# Changes to a minibinder against the ribonuclease VapC

Target, bacterial ribonuclease VapC: MIGLDTNVLVRYFAQDDAKQSAKATALIESLTDAQPGYLSHVVLIELVWVLQRCYDASREMVAETLERLLRTQGLVVQEAEQVWQALRVYRQGGDFADCLIARAAMAAGCDEVVTFDKGAGKAGMRLL

Starting minibinder, 63 residues: MTREEEVRRILLNQTFEEKQEAADSGELTEGEVKRFLAKAAVEDVSLRQFAEAFAVAFRLMRQ

Predicted structure:
């Protein structure tokens, strides 16, 4: 199983470097259930940020990108159910990273997650 | 054929090079490609097709 860094996904979707994008495409298309690629929460959070800030992707484009990654055979997503829940909140206007932070804390047995960010209520965090 | 159907045909049936040429010539616009990406159904559009359309949208953005 091969871990995929954020920049591999960016080269694959943006196709903005002839050599690196070709290598990223060849790697991703070679992945199978027997020899999968791994996508961590950290990589997905960074991908969302990069697509939004560097590539001007709309919320809907980012959501479709995440769903396709979740549904791709040969890609194993860290705690995929938590990512599906974060994606649902994201489509409704919530913050993707905040939702994953909250879900990971709850799965670890935390009673609550606290924040200074006034906008994190959709993720179920408590404002300090 | 509607314009949306024509955009879909270009993005799904042409080579990556041809899609890039359609972007450079003005045959495709950034808004049209972004609308396609926002509505692409997973069962109708492969990961490769989606990624190529995404790259086309980015190419148009930088023009």
């Amino acid at each position: 199983m091969i871990g995929l860094d954020t920049n591999v996904l960016v080269r694959y979707f943006a196709q903005d470097d002839a050599k690196q994008s070709a290598k990223a495409t060849a790697l991703i298309e070679s992945l199978t259930d027997a020899q999968p690629g791994y996508l961590s929460h950290v990589v997905l959070i960074e991908l969302v940020w990069v697509l939004q800030r560097c590539y001007d992707a709309s919320r809907e484009m980012v959501a479709e990108t995440l769903e396709r990654l979740l549904r791709t055979q040969g890609l194993v997503v860290q705690e995929a159910e938590q990512v599906w829940q974060a994606l649902r909140v994201y489509r409704q206007g919530g913050d993707f990273a905040d939702c994953l932070i909250a879900r990971a804390a709850m799965a670890a047995g935390c009673d609550e997650v606290v924040t200074f960010d006034k906008g994190a209520g959709k993720a179920g965090m408590r404002l300090l | 054929m509607t314009r949306e159907e024509e955009v879909r045909r270009i993005l799904l049936n042409q080579t990556f090079e041809e899609k890039q040429e359609a972007a450079d010539s003005g045959e495709l616009t950034e808004g049209e490609v972004k609308r396609f990406l926002a509505k692409a159904a997973v069962e109708d559009v492969s990961l490769r097709q989606f990624a190529e359309a995404f790259a086309v949208a980015f190419r148009l953005m930088r023009q």

The site on VapC was mostly helical, with nonpolar and aromatic side chains (Tyr12, Phe13, Leu51, Tyr55, Met61) alongside charged ones (Glu29, Asp56, Glu64, Arg68). The starting binder met it mainly through helix 3, helix 4 and the loop between them. All structures were computed models, and the binding outcomes were predictions drawn from them, not measurements.

Each mutant was made from and compared with the reference, the best design up to that point, which was initially the starting design.

## Val42Asp

Val42Asp, in helix 3, left computed binding about the same and was not retained. Valine had rested against target Glu67, Arg68 and Arg71, whereas aspartate found no lasting partner. Binder Lys34 also lost its salt bridge and hydrogen bond to target Asp56, perhaps offset by binder Glu30 no longer lying near that like charge.

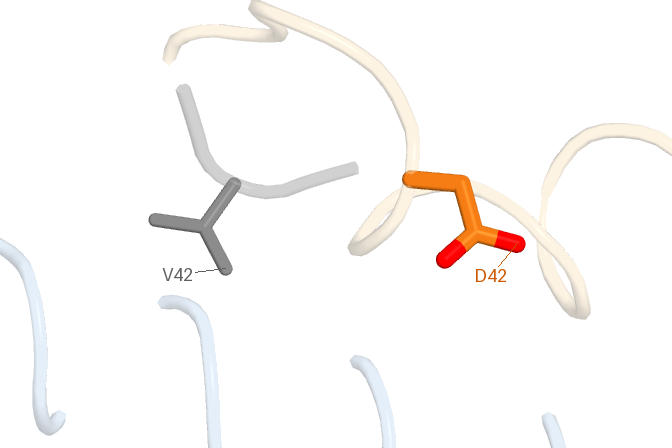
Val42Asp, with the old binder laid onto the new pose, the old side chain gray and the new one orange; target residues, blue in close-ups, are too distant to appear here. Here and below, any dashes link polar atoms that lie close in one sampled model; the text follows the consensus of the predictions, so the two can differ.

## Phe50Glu/Phe54Trp

The helix 4 pair Phe50Glu/Phe54Trp was predicted to weaken binding greatly. Phe50 had packed against target Phe13, Glu64, Thr65 and Arg68, and Phe54 against target Phe13, Leu51 and Met61. The mutant could not be placed reliably. Burying a carboxylate or crowding in a larger ring could each have been responsible.

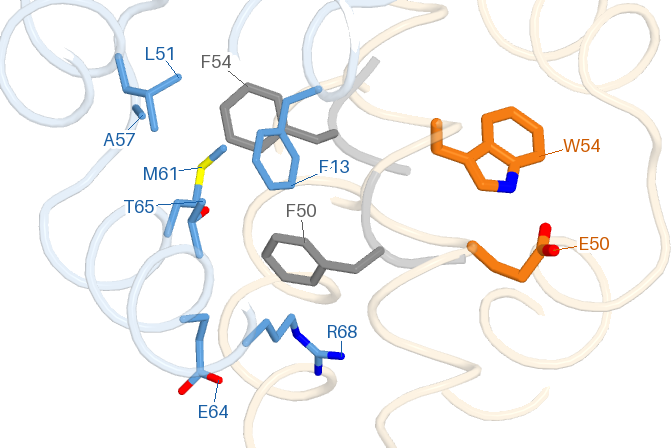
Phe50Glu/Phe54Trp laid onto the earlier pose, with target Phe13, Leu51, Met61, Glu64, Thr65 and Arg68.

## Ala51Gly

Computed binding went down sharply with Ala51Gly, in helix 4. Alanine had sat against target Tyr12 and Phe13, and with glycine the binder's position became uncertain. Glycine removes a methyl group and makes a helix more flexible, which may have mattered in this sequence, although the contacts did not establish a cause.

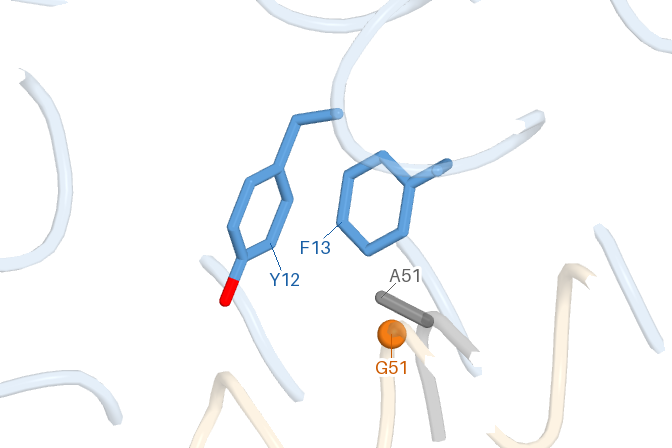
Ala51Gly beside target Tyr12 and Phe13.

## Phe54Leu

Phe54Leu, in helix 4, was predicted to strengthen binding greatly, and this mutant became the reference. Leucine kept the contacts with target Phe13 and Met61 but gave up target Leu51. Elsewhere, binder Leu47 gained contact with target Arg68, binder Ala55 with target Ala14, and binder Phe58 with target Ala57. Target Asp56 lost both its bonds to binder Lys34 and its unfavorable proximity to binder Glu30. The smaller, still nonpolar side chain may have let the helix settle more closely.

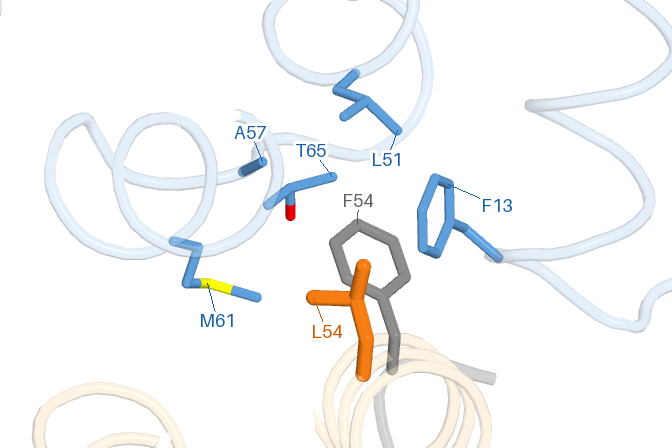
Phe54Leu among target Phe13, Leu51, Ala57, Met61 and Thr65.

## Phe50Pro

Phe50Pro was predicted to be very harmful. The ring had lain across target Phe13, Glu64, Thr65 and Arg68, and the mutant yielded no dependable complex. Proline cannot cover that surface and lacks the backbone amide hydrogen used in helical bonding, so it may also have distorted helix 4.

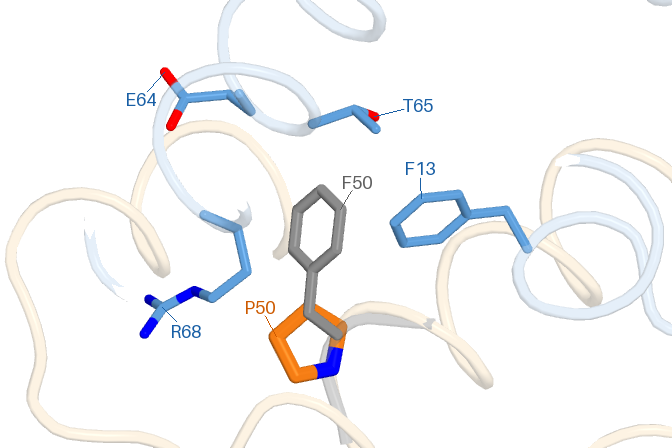
Phe50Pro laid onto the earlier pose, with target Phe13, Glu64, Thr65 and Arg68.

## Val45Trp

The loop change Val45Trp was predicted to be harmless but offered no gain, so the reference stood. Both residues hydrogen-bonded to target Arg68 through the backbone, which may explain why a much larger side chain was tolerated. Binder Ala55 lost its backbone hydrogen bond to target Phe13 and its contact with target Ala14, without evident net cost.

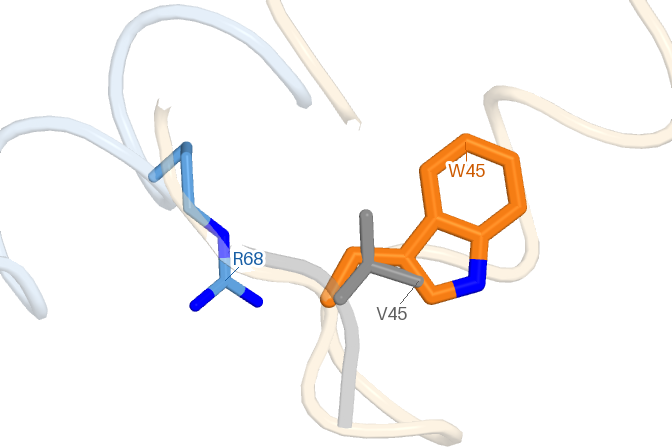
Val45Trp beside target Arg68.

## Ala55Arg/Phe58Asp

With Ala55Arg/Phe58Asp, both in helix 4, computed binding fell steeply. Ala55 had bonded to the backbone of target Phe13 and touched target Ala14 and Gln15. Phe58 had nestled among target Ala14, Leu51, Tyr55, Ala57 and Met61. No trustworthy arrangement emerged for the mutant. Arginine may have been too long for the close approach, or aspartate too polar for the hydrophobic patch.

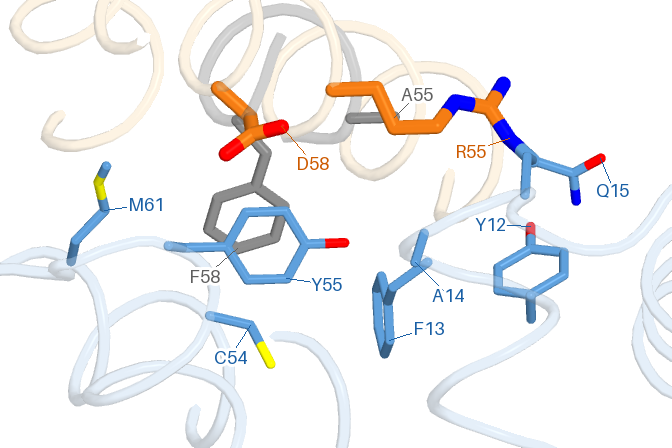
Ala55Arg/Phe58Asp with target Phe13, Ala14, Gln15, Tyr55 and Met61.

## Leu47Tyr

Leu47Tyr, early in helix 4, was predicted to weaken binding severely. Leucine had fitted among target Tyr12, Phe13, Arg68 and Thr72, but the tyrosine mutant had no well-defined placement. A rigid aromatic ring probably did not suit the space occupied by the branched aliphatic side chain.

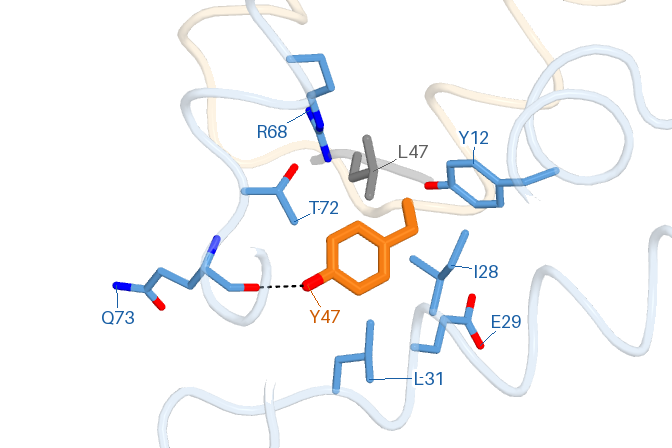
Leu47Tyr with target Tyr12, Ile28, Glu29, Arg68 and Thr72.

## Val45Gln/Leu47Val

Computed binding went far down with Val45Gln/Leu47Val. The binder shifted on the target, and loop residue 45 only grazed target Arg68, to which it had been hydrogen-bonded. Val47 still met target Tyr12, Arg68 and Thr72 but no longer reached Phe13. Valine may have been too short, although its effect could not be separated from that of the loop change.

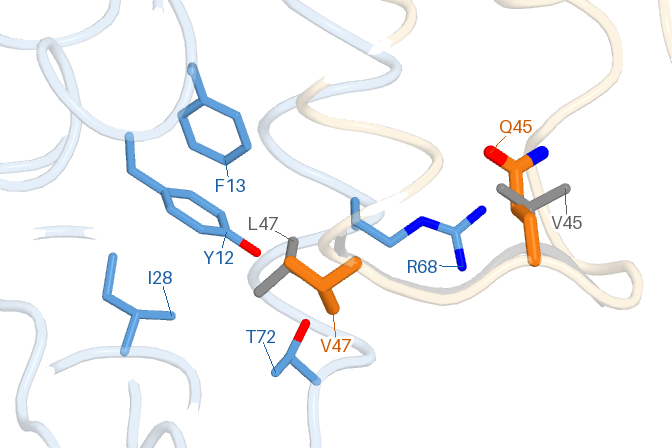
Val45Gln/Leu47Val with target Tyr12, Phe13, Ile28, Arg68 and Thr72.

## Leu47Phe

Leu47Phe was predicted to be strongly harmful. Leucine's packing against target Tyr12, Phe13, Arg68 and Thr72 gave way to an uncertain complex. Because phenylalanine lacks tyrosine's hydroxyl yet fared similarly, the bulk or shape of the ring was the likelier problem in both mutants.

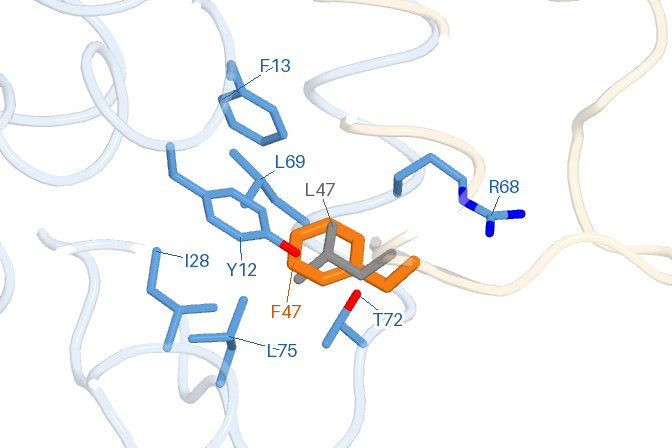
Leu47Phe among target Tyr12, Phe13, Ile28, Arg68, Leu69, Thr72 and Leu75.

## Ala51Ser

Ala51Ser made little difference to computed binding and was not carried forward. Serine preserved alanine's packing against target Tyr12 and Phe13 and added a hydrogen bond to that tyrosine. Binder Ala41 gained contact with target Glu64, while binder Leu54 lost target Met61. The new bond may only have repaid the cost of taking a hydroxyl out of water.

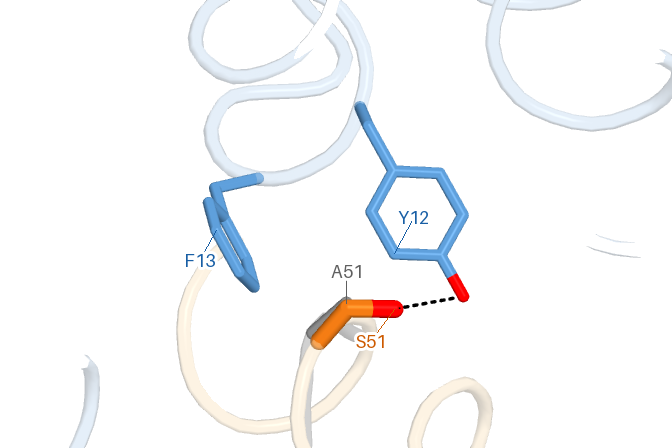
Ala51Ser beside target Tyr12 and Phe13.

## Phe50Ile/Leu54Met

Phe50Ile/Leu54Met was predicted to weaken binding by a wide margin. Ile50 retained target Arg68 but lost Phe13, Glu64 and Thr65, and Met54 retained target Met61 but lost Phe13. Binder Ala55 also parted from target Ala14. Both replacements were nonpolar, which suggested that shape mattered as well as hydrophobicity, though neither change was tested alone.

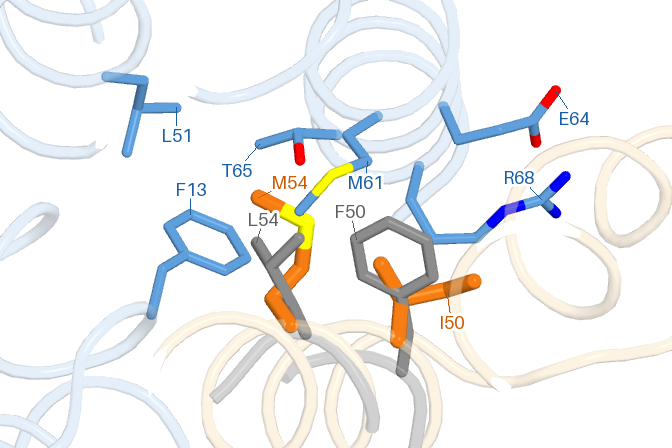
Phe50Ile/Leu54Met with target Phe13, Leu51, Met61, Glu64, Thr65 and Arg68.

## Met61Ala

Computed binding went down with Met61Ala, near the end of the binder's helix 4. The methionine had lain against target Asp56 and the target's own Met61, whereas alanine made no persistent contact. A methyl group was probably too short to span the gap.

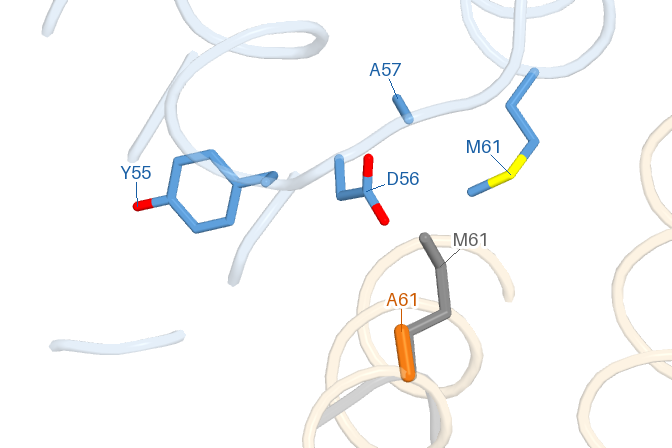
Binder Met61Ala with target Tyr55, Asp56, Ala57 and Met61.

## Ala51Gly/Glu52Gln

Ala51Gly/Glu52Gln, in helix 4, was predicted to be helpful, and both changes joined Phe54Leu in the reference. Where alanine had packed against target Tyr12 and Phe13, glycine only brushed Phe13. Binder residue 52 had no stable target contact before or after. Binder Ala41 gained target Glu64, and binder Leu54 exchanged target Met61 for Thr65. Target Arg68 lost its hydrogen bond to the binder's Ala40 backbone and its packing with binder Leu47.

These contacts did not explain the gain. Ala51Gly alone had been very harmful in the modeled starting design, so its effect may have depended on Leu54, on Gln52, or on both.

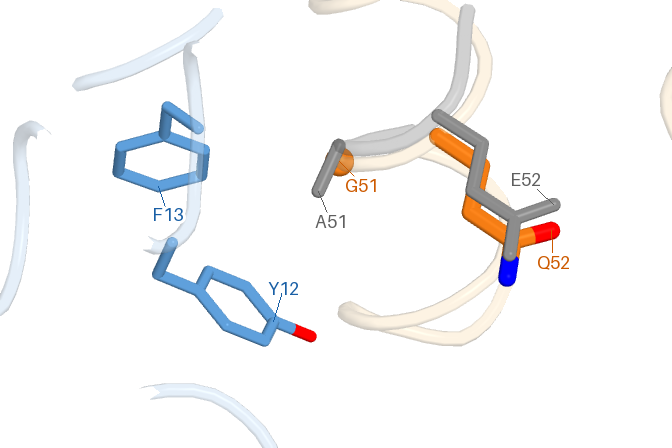
Ala51Gly/Glu52Gln with target Tyr12 and Phe13.

## Gly51Leu

Gly51Leu was predicted to weaken binding drastically. Glycine had made only glancing contact with target Phe13, and with leucine the binder could not be positioned with confidence. Helix 4 probably passed too close to target Tyr12 and Phe13 to admit a large side chain.

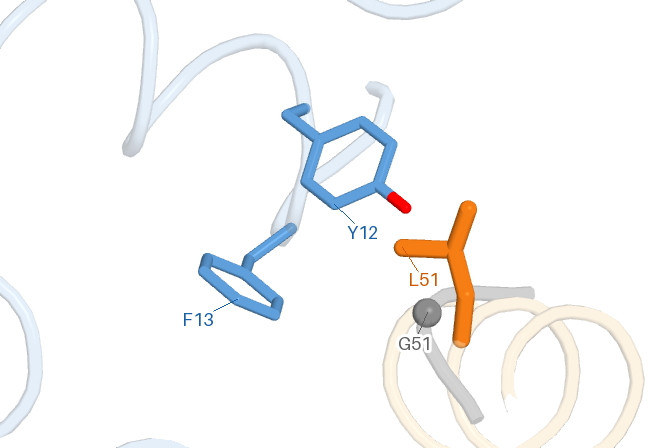
Binder Gly51Leu beside target Tyr12 and Phe13.

## Met61Asn

A large drop in computed binding followed the binder change Met61Asn. Methionine's packing against target Asp56 and Met61 was replaced by faint contact with target Tyr55 and Asp56. As with alanine, the shorter side chain appeared to lack the necessary reach, and its polar amide may have been an added liability.

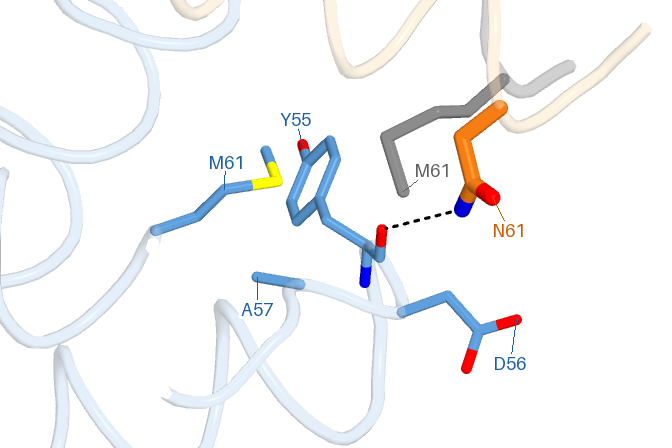
Binder Met61Asn with target Tyr55, Asp56, Ala57 and Met61.

## Phe50Arg

Phe50Arg was predicted to be highly harmful. In the reference, the ring had covered target Glu64, Thr65 and Arg68, whereas the mutant's binding mode was unresolved. Arginine could in principle pair with that glutamate, but lost ring packing and repulsion from target Arg68 may have outweighed any attraction.

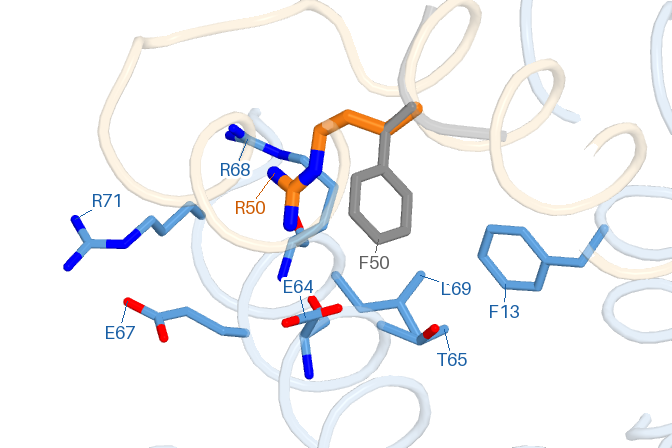
Phe50Arg laid onto the earlier pose, with target Phe13, Glu64, Thr65, Glu67, Arg68 and Arg71.

## Leu47Phe/Phe58Leu

Leu47Phe/Phe58Leu sent computed binding far down. Leu47 had contacted target Tyr12, Phe13 and Thr72, and Phe58 had contacted target Ala14, Leu51, Tyr55, Ala57 and Met61. The mutant gave no credible bound arrangement. Given its earlier result, Leu47Phe might have accounted for the loss by itself, leaving the effect of Phe58Leu unknown.

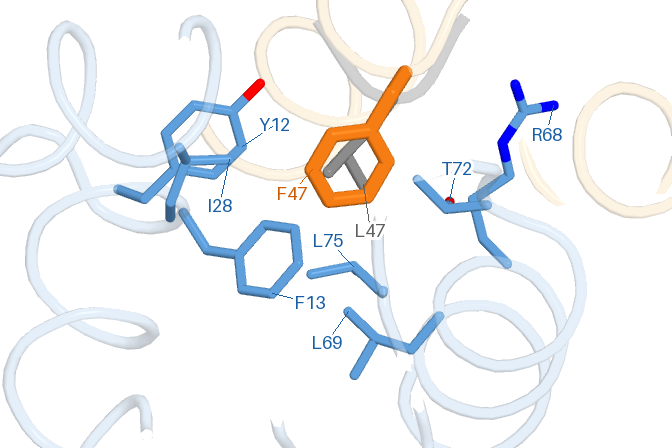
Leu47Phe with target Tyr12, Phe13, Ile28, Arg68, Leu69, Thr72 and Leu75.

## Final design: Ala51Gly/Glu52Gln/Phe54Leu

The best design carried Ala51Gly/Glu52Gln/Phe54Leu. It was predicted to bind far more strongly than the starting design, and its interface was modeled with confidence.

Final sequence: MTREEEVRRILLNQTFEEKQEAADSGELTEGEVKRFLAKAAVEDVSLRQFGQALAVAFRLMRQ

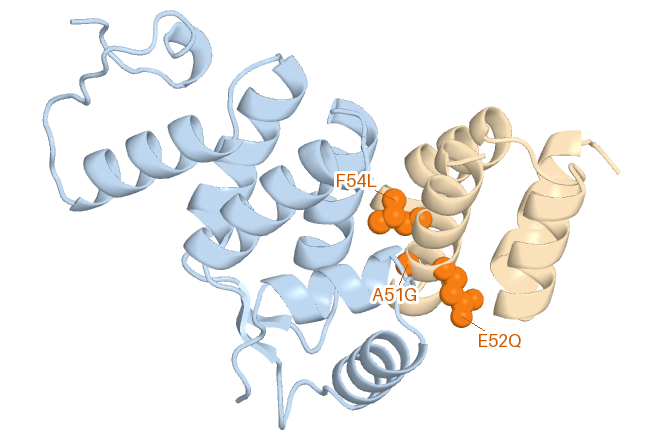
The final complex, with the target pale blue, the binder pale orange and the side chains that differ from the start as orange spheres.

## What the predictions favored against VapC

The predictions favored a closely fitting nonpolar face on binder helix 4, carried by positions 47, 50, 54, 58 and 61. Position 47 preferred leucine against target Tyr12, Phe13 and Thr72, and aromatic rings there were strongly disfavored. Position 50 did best as phenylalanine, lying over target Glu64, Thr65 and Arg68. At position 54, beside target Phe13, leucine was much better than phenylalanine. Phe58 filled the patch around target Leu51 and Tyr55, although its replacements were tested only in pairs. Position 61 preferred long, nonpolar methionine to alanine or asparagine.

Between these anchors, the models favored small residues: glycine, alanine or serine at binder position 51, with glycine depending on context, and, less certainly, alanine at 55. Polar contacts completed the final interface, including backbone hydrogen bonds from binder Glu43 and Val45 to target Arg68 and from binder Ala55 to target Phe13, and a salt bridge between binder Arg48 and target Glu29. Binder positions 42 and 45 each tolerated a very different side chain without benefit. The predictions argued against charge or proline on the nonpolar face, extra bulk at 47 or 51, and a shorter side chain at 61.